# A nanobody against a bacterial minor capsid protein

Target, the minor capsid protein: MKTRKIKLRSIVKSHLPNKKWDAKFVYPNGNEKVVPFGARKNVNGKWVDMSDFTKHKNVTRKQRYLNRHSGMGEHWNKPDTPGALSKWILWNKPTLKASIADFKKRFNL

Starting nanobody (VHH): QVQLVESGGGLVQAGGSLRLSCAASGSIFSTYLNGWYRQAPGKQRELVAAILSDGITGYADSVKGRFTLSRDNAKNTVYLQMNSLKPEDTAVYYCNVIMDRVYWGQGTQVTVSS

Predicted starting complex, target first:
């Protein structure tokens, strides 16, 4: 095959209690990488999801989040990084499904 | 590269109106998510209004019902109509566009006299 590339294999609930999701990537050499993304916080001994655009659908909160994170050294053009995954999957489209579809198309995954 | 140019600022009496424009040029990803921020002297920059490329808008509570954000996609321009202006609206107004990164304009001054 002439056009081997990074593939997004799955997005599933994270193996980490403080993260929402694990994105699993497969590289042309066969190596795999798991990238946890999306924050959860501990409140009185219980882990709860922090909100995101797929939950609240609020345009001003989206603007504030993305503006704040643009100054934090995140690499939004590198799909296998936590910042890019959060931006494009949690803070992009109003639903998780639509955001994942857009993410795969945008990065040819 | 996207360049943003704000215009339409000025001096206006309380109760008056101004219309700000933010024109985008350069590479076309389109202006998917535009925001207007403002910064008064000695204060932190705050979000005023935001608009998606499909026209869905959101506003800060302090300007709801007074400010209206609209978009002309053919001109890559967003407009902020500011009505019933108050002295507390006095600030430098900045537009931004969020794409693969955030682009900012240089700002336009709005001064509302009592």
């Amino acid at each position: 095959m002439k056009t081997r590339k990074i593939k997004l294999r799955s997005i599933v609930k994270s193996h980490l209690p403080n993260k929402k999701w694990d994105a699993k990537f497969v590289y042309p050499n066969g190596n795999e990488k798991v990238v946890p993304f999306g924050a959860r916080k501990n409140v009185n001994g219980k882990w709860v999801d922090m909100s995101d655009f797929t939950k609240h659908k609020n345009v001003t909160r989206k603007q504030r989040y993305l503006n704040r994170h643009s100054g934090m050294g995140e690499h939004w053009n590198k799909p296998d990084t936590p910042g890019a995954l959060s931006k494009w999957i949690l803070w992009n489209k109003p639903t998780l499904k639509a955001s994942i579809a857009d993410f795969k198309k945008r990065f040819n995954l | 590269q996207v360049q943003l140019v704000e215009s339409g600022g000025g001096l206006v009496q309380a109760g008056g109106s101004l219309r700000l424009s933010c024109a985008a040029s350069g590479s076309i990803f389109s202006t998917y998510l535009n925001g207007w921020y403002r910064q008064a002297p000695g204060k932190q920059r705050e979000l005023v209004a935001a608009i998606l490329s499909d026209g869905i808008t959101g506003y800060a509570d302090s300007v709801k019902g007074r400010f209206t954000l609209s978009r002309d996609n053919a001109k890559n321009t967003v407009y902020l109509q500011m009505n019933s202006l108050k002295p507390e609206d006095t600030a430098v107004y900045y537009c931004n566009v969020i794409m693969d990164r955030v682009y900012w304009g240089q700002g336009t001054q709005v001064t509302v006299s009592s």

The site follows a helical stretch of the target through V59, T60, K62, Q63, R64, L66, N67 and S70, with W76 and K87 nearby. The nanobody meets it with all three CDR loops and with framework residues Y37, L47 and W104. Numbering is sequential along each chain and follows no antibody scheme.

All structures and binding outcomes here are computed predictions, with nothing measured at the bench. Each round mutates the best design so far, called the template.

## CDR1 against the target helix

Round 1 makes L33R in CDR1, where the leucine rests against target K62 and Q63. Predicted binding is greatly reduced, and the variant has no reliable modelled pose. A long, positively charged side chain probably sits badly beside the target's lysine.

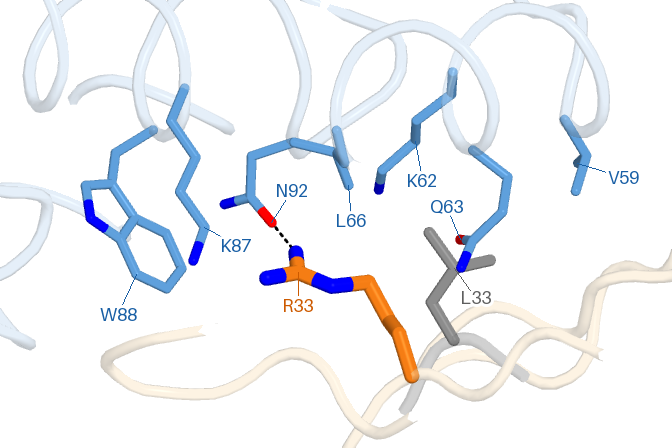
L33R near target K62, Q63 and L66, with the old side chain gray, the new one orange and target residues blue. The close-ups each come from a single predicted structure, whose polar contacts are dashed; the description keeps to bonds found in a majority of the models.

Round 2 replaces the same leucine with proline, L33P. The variant ranks lower, and its placement is uncertain. Proline may reach too short a distance toward the helix, or may distort the binder's backbone.

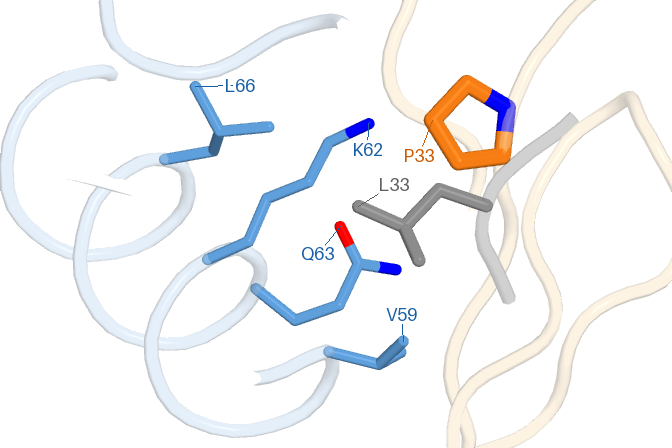
L33P with target V59, K62, Q63 and L66.

## CDR2 beside target V59 and T60

Round 3 pairs N34I in CDR1 with G58T in CDR2. The asparagine only grazes target Q63, as the glycine does target V59 and T60. The pair ranks far worse. No dependable complex emerges, and the two effects cannot be separated.

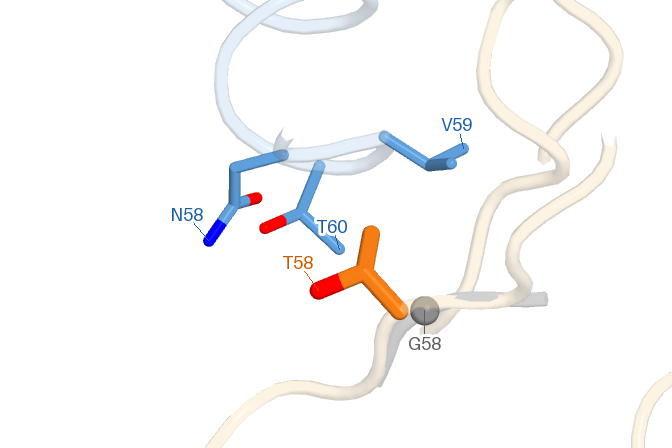
G58T laid onto the template's pose, near target N58, V59 and T60.

Round 4 changes that glycine alone, with G58I. This is expected to reduce affinity sharply, and the pose is again unresolved. A branched side chain may not fit so close to the helix.

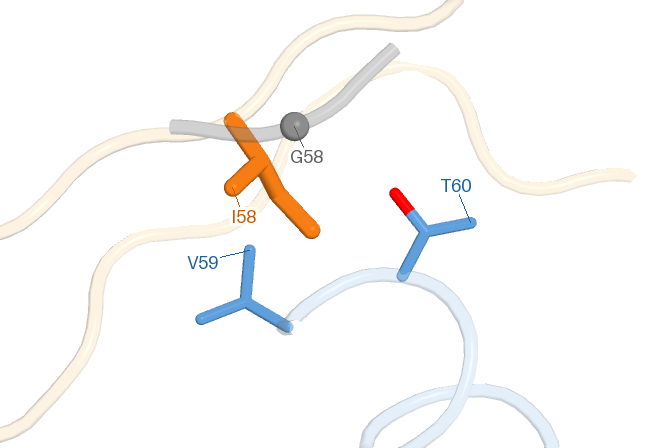
G58I beside target V59 and T60.

Round 5 puts a polar residue at the same spot, G58N. It ranks far lower, with no trustworthy pose. Since polar and hydrophobic replacements fare alike, glycine's small size or backbone freedom is probably what matters.

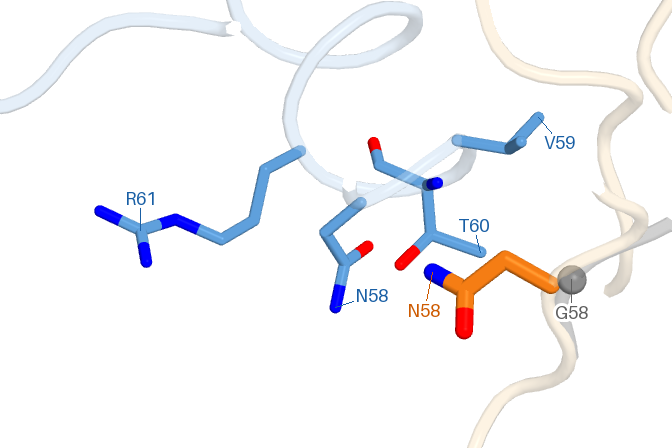
G58N laid onto the template's pose, near target V59, T60 and R61.

Round 6 makes I56T in CDR2, where the isoleucine brushes target V59. Predicted binding is improved, and this variant becomes the template. The threonine packs against V59, perhaps because a smaller side chain lets the loop settle closer.

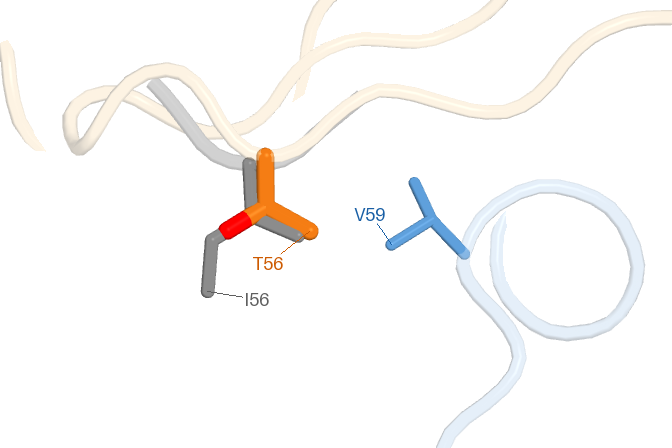
I56T beside target V59.

## Around target Q63

Round 7 combines N34D and Y59H, at binder residues that lightly touch target Q63 and T60, respectively. Predicted binding is essentially unchanged, so the template stays. Both new contacts are just as faint, suggesting that these side chains contribute little directly.

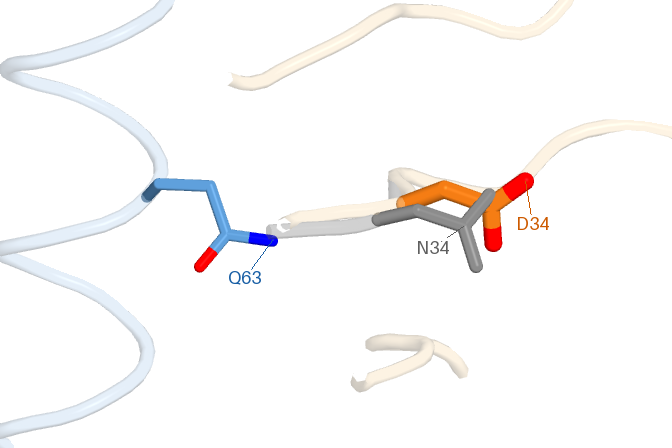
N34D beside target Q63.

Round 8 tries L33P on the T56 template, again removing the leucine that lies against target K62 and Q63. The result is a poorer predicted binder. Proline hardly reaches Q63, which also loses its hydrogen bond from binder Y37 and its packing with binder I98. The leucine seems to help hold these neighbours in position.

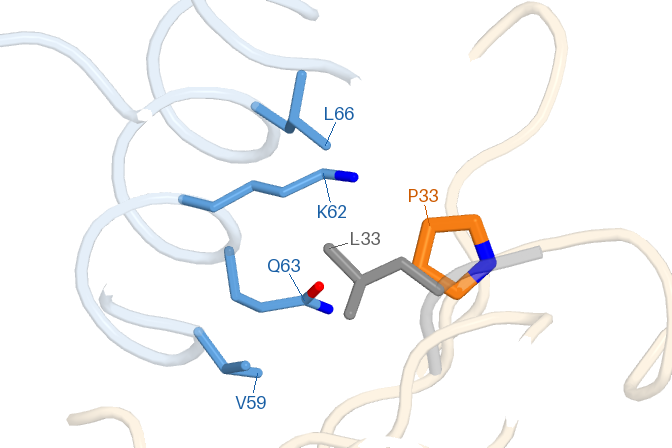
L33P among target V59, K62, Q63 and L66.

Round 9 makes G35T, at a CDR1 glycine in marginal contact with target Q63. The variant ranks far worse and cannot be placed with confidence. Threonine may crowd the space that the glutamine occupies.

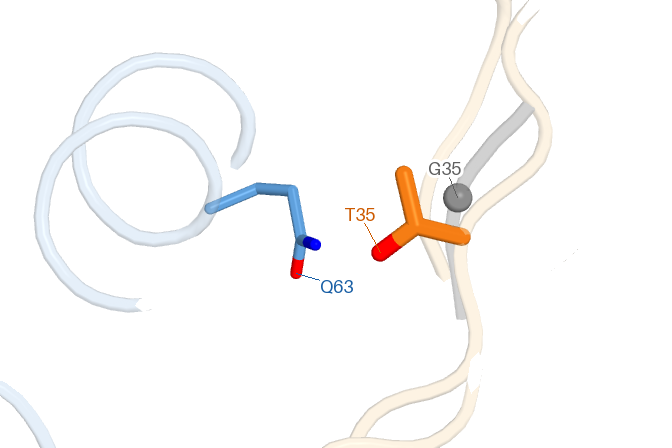
G35T beside target Q63.

## Across the three CDRs

Round 10 joins L52F in CDR2 with D100Y in CDR3. The leucine leans on target V59, while the aspartate skims target W76. The pair ranks higher, and both mutations enter the template. F52 covers target V59 and K62, and Y100 lies against target N77, W88, R106 and F107. A tyrosine ring plausibly suits this patch, offering a flat face to the aromatic residues and the arginine, but neither mutation can be credited alone.

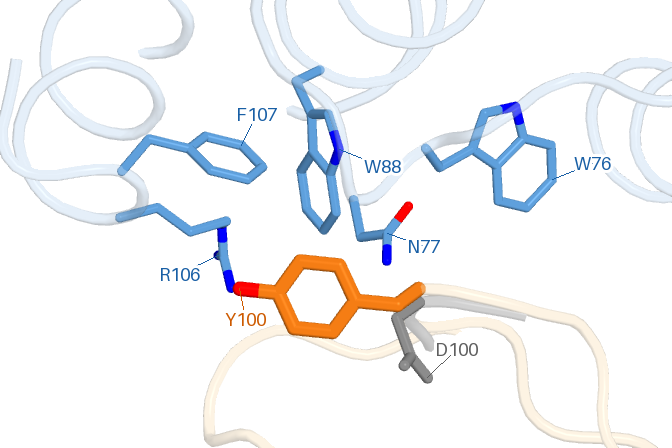
D100Y with target W76, N77, W88, R106 and F107.

Round 11 makes L33M and, in CDR3, N96A. The leucine contacts target K62 and Q63, and the asparagine hydrogen-bonds to Q63. Predicted binding falls steeply, leaving no reliable pose. Alanine cannot supply that side-chain bond, though the flexible methionine may also be responsible.

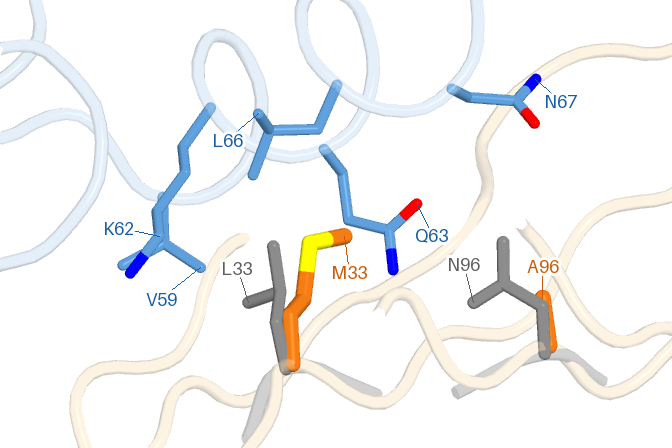
L33M and N96A laid onto the template's pose, near target K62, Q63 and N67.

Round 12 combines L33N, at that same leucine, with N34Q, where the template's asparagine now makes a backbone hydrogen bond to target Q63. This is a much poorer predicted binder, and its position is unresolved. Lost hydrophobic packing or a shifted CDR1 backbone could explain it.

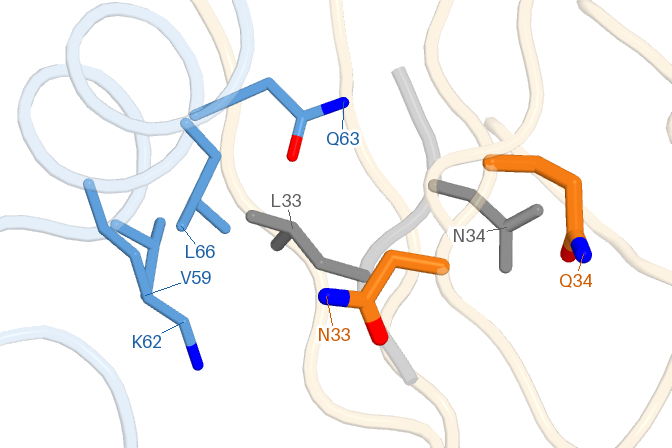
L33N and N34Q near target K62, Q63 and L66.

Round 13 makes F52Y and T56W. Both old residues pack against target V59, and the phenylalanine also meets target K62. The variant ranks far lower, without a convincing pose. Tryptophan may be too bulky where threonine fits, but the tyrosine's share is unknown.

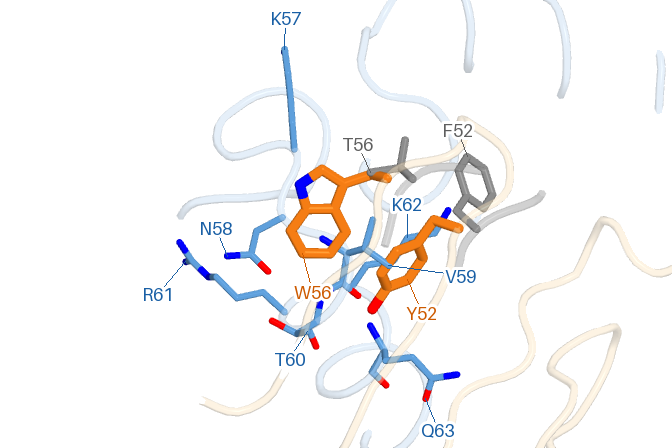
F52Y and T56W laid onto the template's pose, near target V59, T60 and K62.

Round 14 pairs L33S with Y100Q, replacing the leucine on target K62 and Q63 and the tyrosine on the patch around target W88. Predicted binding is reduced. Serine packs against and hydrogen-bonds to Q63, while the glutamine only skirts target S70 and E74 through N77. Binder Y32 gains contacts with target W76, K87 and W88, but binder M99 loses its backbone hydrogen bond to K87, and binder Y37 and A50 lose packing. The new contacts apparently do not repay the losses.

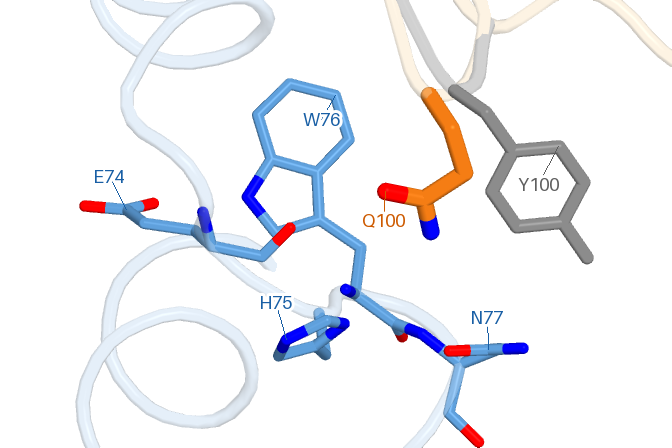
Y100Q near target E74, H75, W76 and N77, with the template laid onto the new pose.

Round 15 applies L33P to the current template, whose leucine still meets target K62 and Q63. It ranks far worse. Proline just grazes target L66, and contacts shift widely. Binder F52 gains target Q63, and binder N96 and I98 gain target N67. Meanwhile binder A50, M99 and Y100 lose interactions with target V59, K87 and N77, respectively. This again suggests that L33 helps seat the whole nanobody.

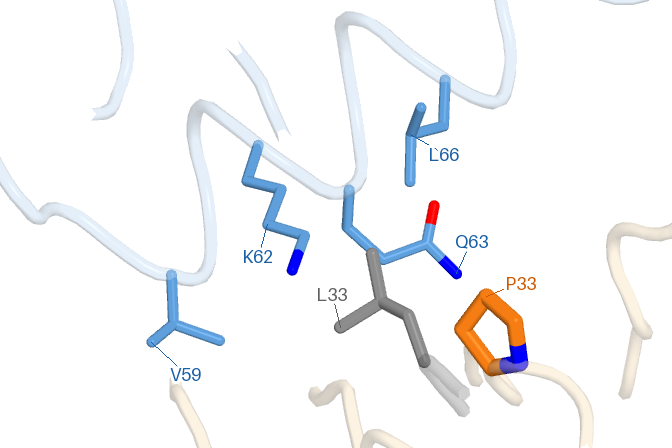
L33P beside target V59, K62, Q63 and L66.

## The CDR2 and CDR3 flanks

Round 16 makes F52D, replacing the ring that lies on target V59 and K62. Predicted binding is greatly improved, and D52 joins the template. Aspartate keeps both contacts and adds a salt bridge to K62. Pairing with the lysine's charge is the likely source of the gain.

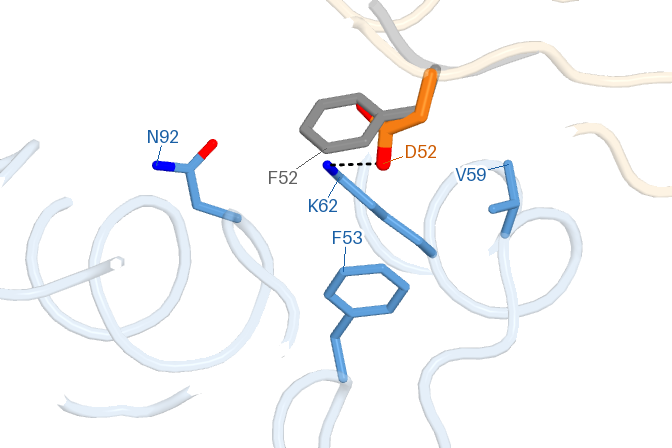
F52D with target F53, V59, K62 and N92.

Round 17 combines G58Y and M99E. The glycine lightly touches target V59 and T60, and the methionine's backbone bonds to target K87. The pair is expected to reduce affinity greatly. E99 keeps that bond, while Y58 scarcely meets T60. Binder Y37 and S53 gain hydrogen bonds to target N67 and K93, but packing is lost at target V59, R64 and N67. Bulk in place of the glycine may displace the binder, in line with rounds 4 and 5, though M99E is not tested alone.

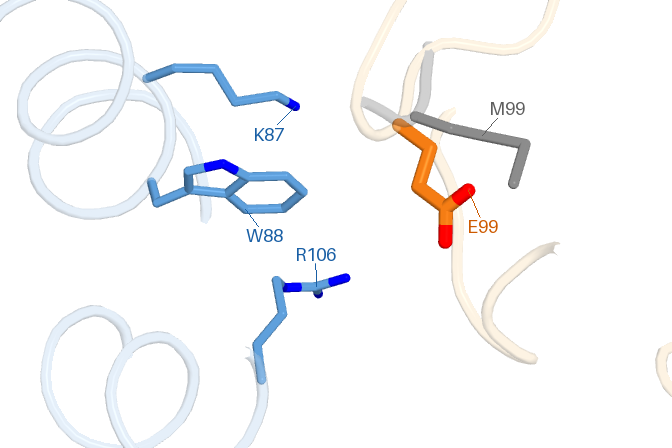
M99E near target K87, W88 and R106.

Round 18 makes D52Y, at the aspartate that touches target V59 and pairs with target K62. The variant ranks far lower. Tyrosine still packs against K62 and forms hydrogen bonds to target N92, but these seem a poor exchange for the salt bridge and the V59 contact.

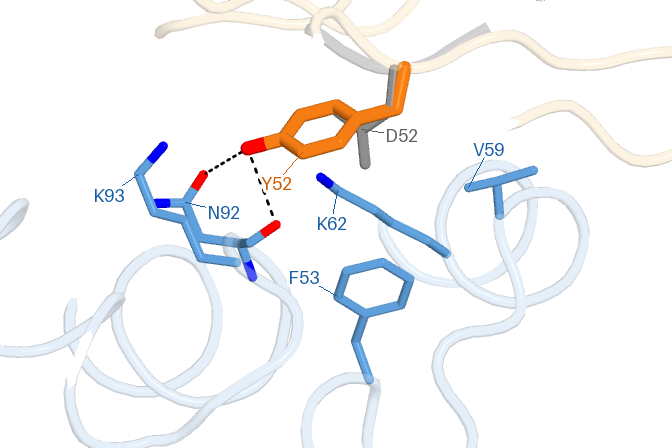
D52Y with target V59, K62, N92 and K93.

Round 19 changes the same aspartate with D52W and adds Y59E, at a tyrosine in slight contact with target T60. Predicted binding is strongly reduced. Tryptophan lies against target K62 and N92, and E59 remains peripheral. Binder A50 gains packing with target T60, while binder V102 loses it with target W76. The missing salt bridge is a likely cause, although Y59E may contribute.

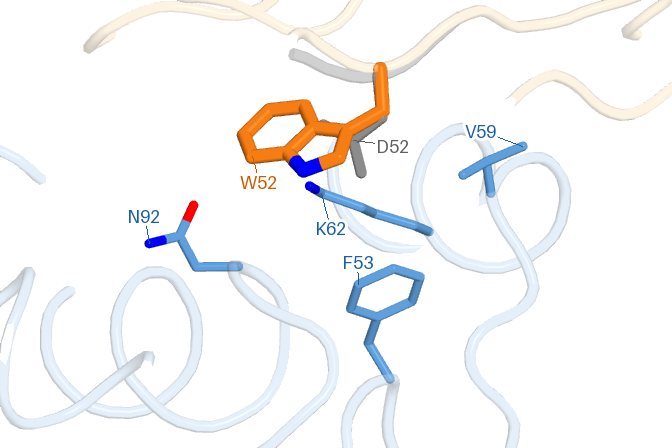
D52W with target F53, V59, K62 and N92.

## The whole interface

The best design is the template from round 16. It carries L52D, I56T and D100Y relative to the start, ranks far higher than the start, and has a confidently predicted interface.

Final sequence: QVQLVESGGGLVQAGGSLRLSCAASGSIFSTYLNGWYRQAPGKQRELVAAIDSDGTTGYADSVKGRFTLSRDNAKNTVYLQMNSLKPEDTAVYYCNVIMYRVYWGQGTQVTVSS

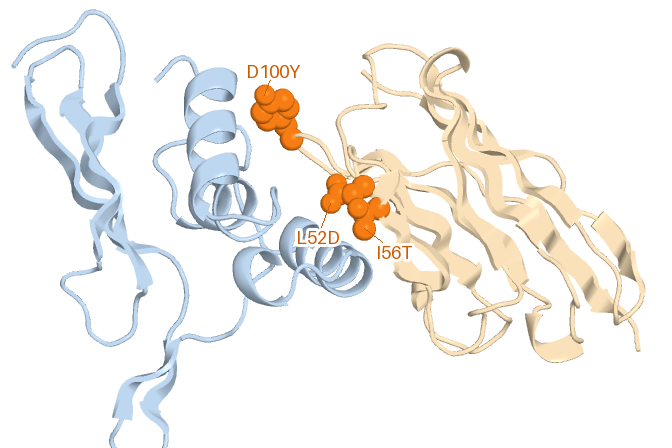
The final complex, with the target pale blue, the binder pale orange and the side chains changed by L52D, I56T and D100Y as orange spheres.

The predictions favor a binder that surrounds target Q63, with hydrogen bonds from Y37 and N96 and hydrophobic packing from L33, L47, A50 and I98. Of these, only L33 is varied alone, and no design that replaces it ranks as well as its template.

In CDR2, they favor aspartate at binder position 52, opposite target K62, and a modest side chain such as threonine at 56, against target V59. In CDR3, the preferred design keeps the backbone bond from M99 to target K87 and sets a tyrosine at 100 against target W88, R106 and F107, though the evidence for that ring comes from paired mutations.

The changes to avoid, by these predictions, are proline or arginine at binder position 33, an aromatic ring in place of D52, and added side chains at binder G35 and G58. Those glycines make almost no contact, yet they appear to leave the room the target helix needs.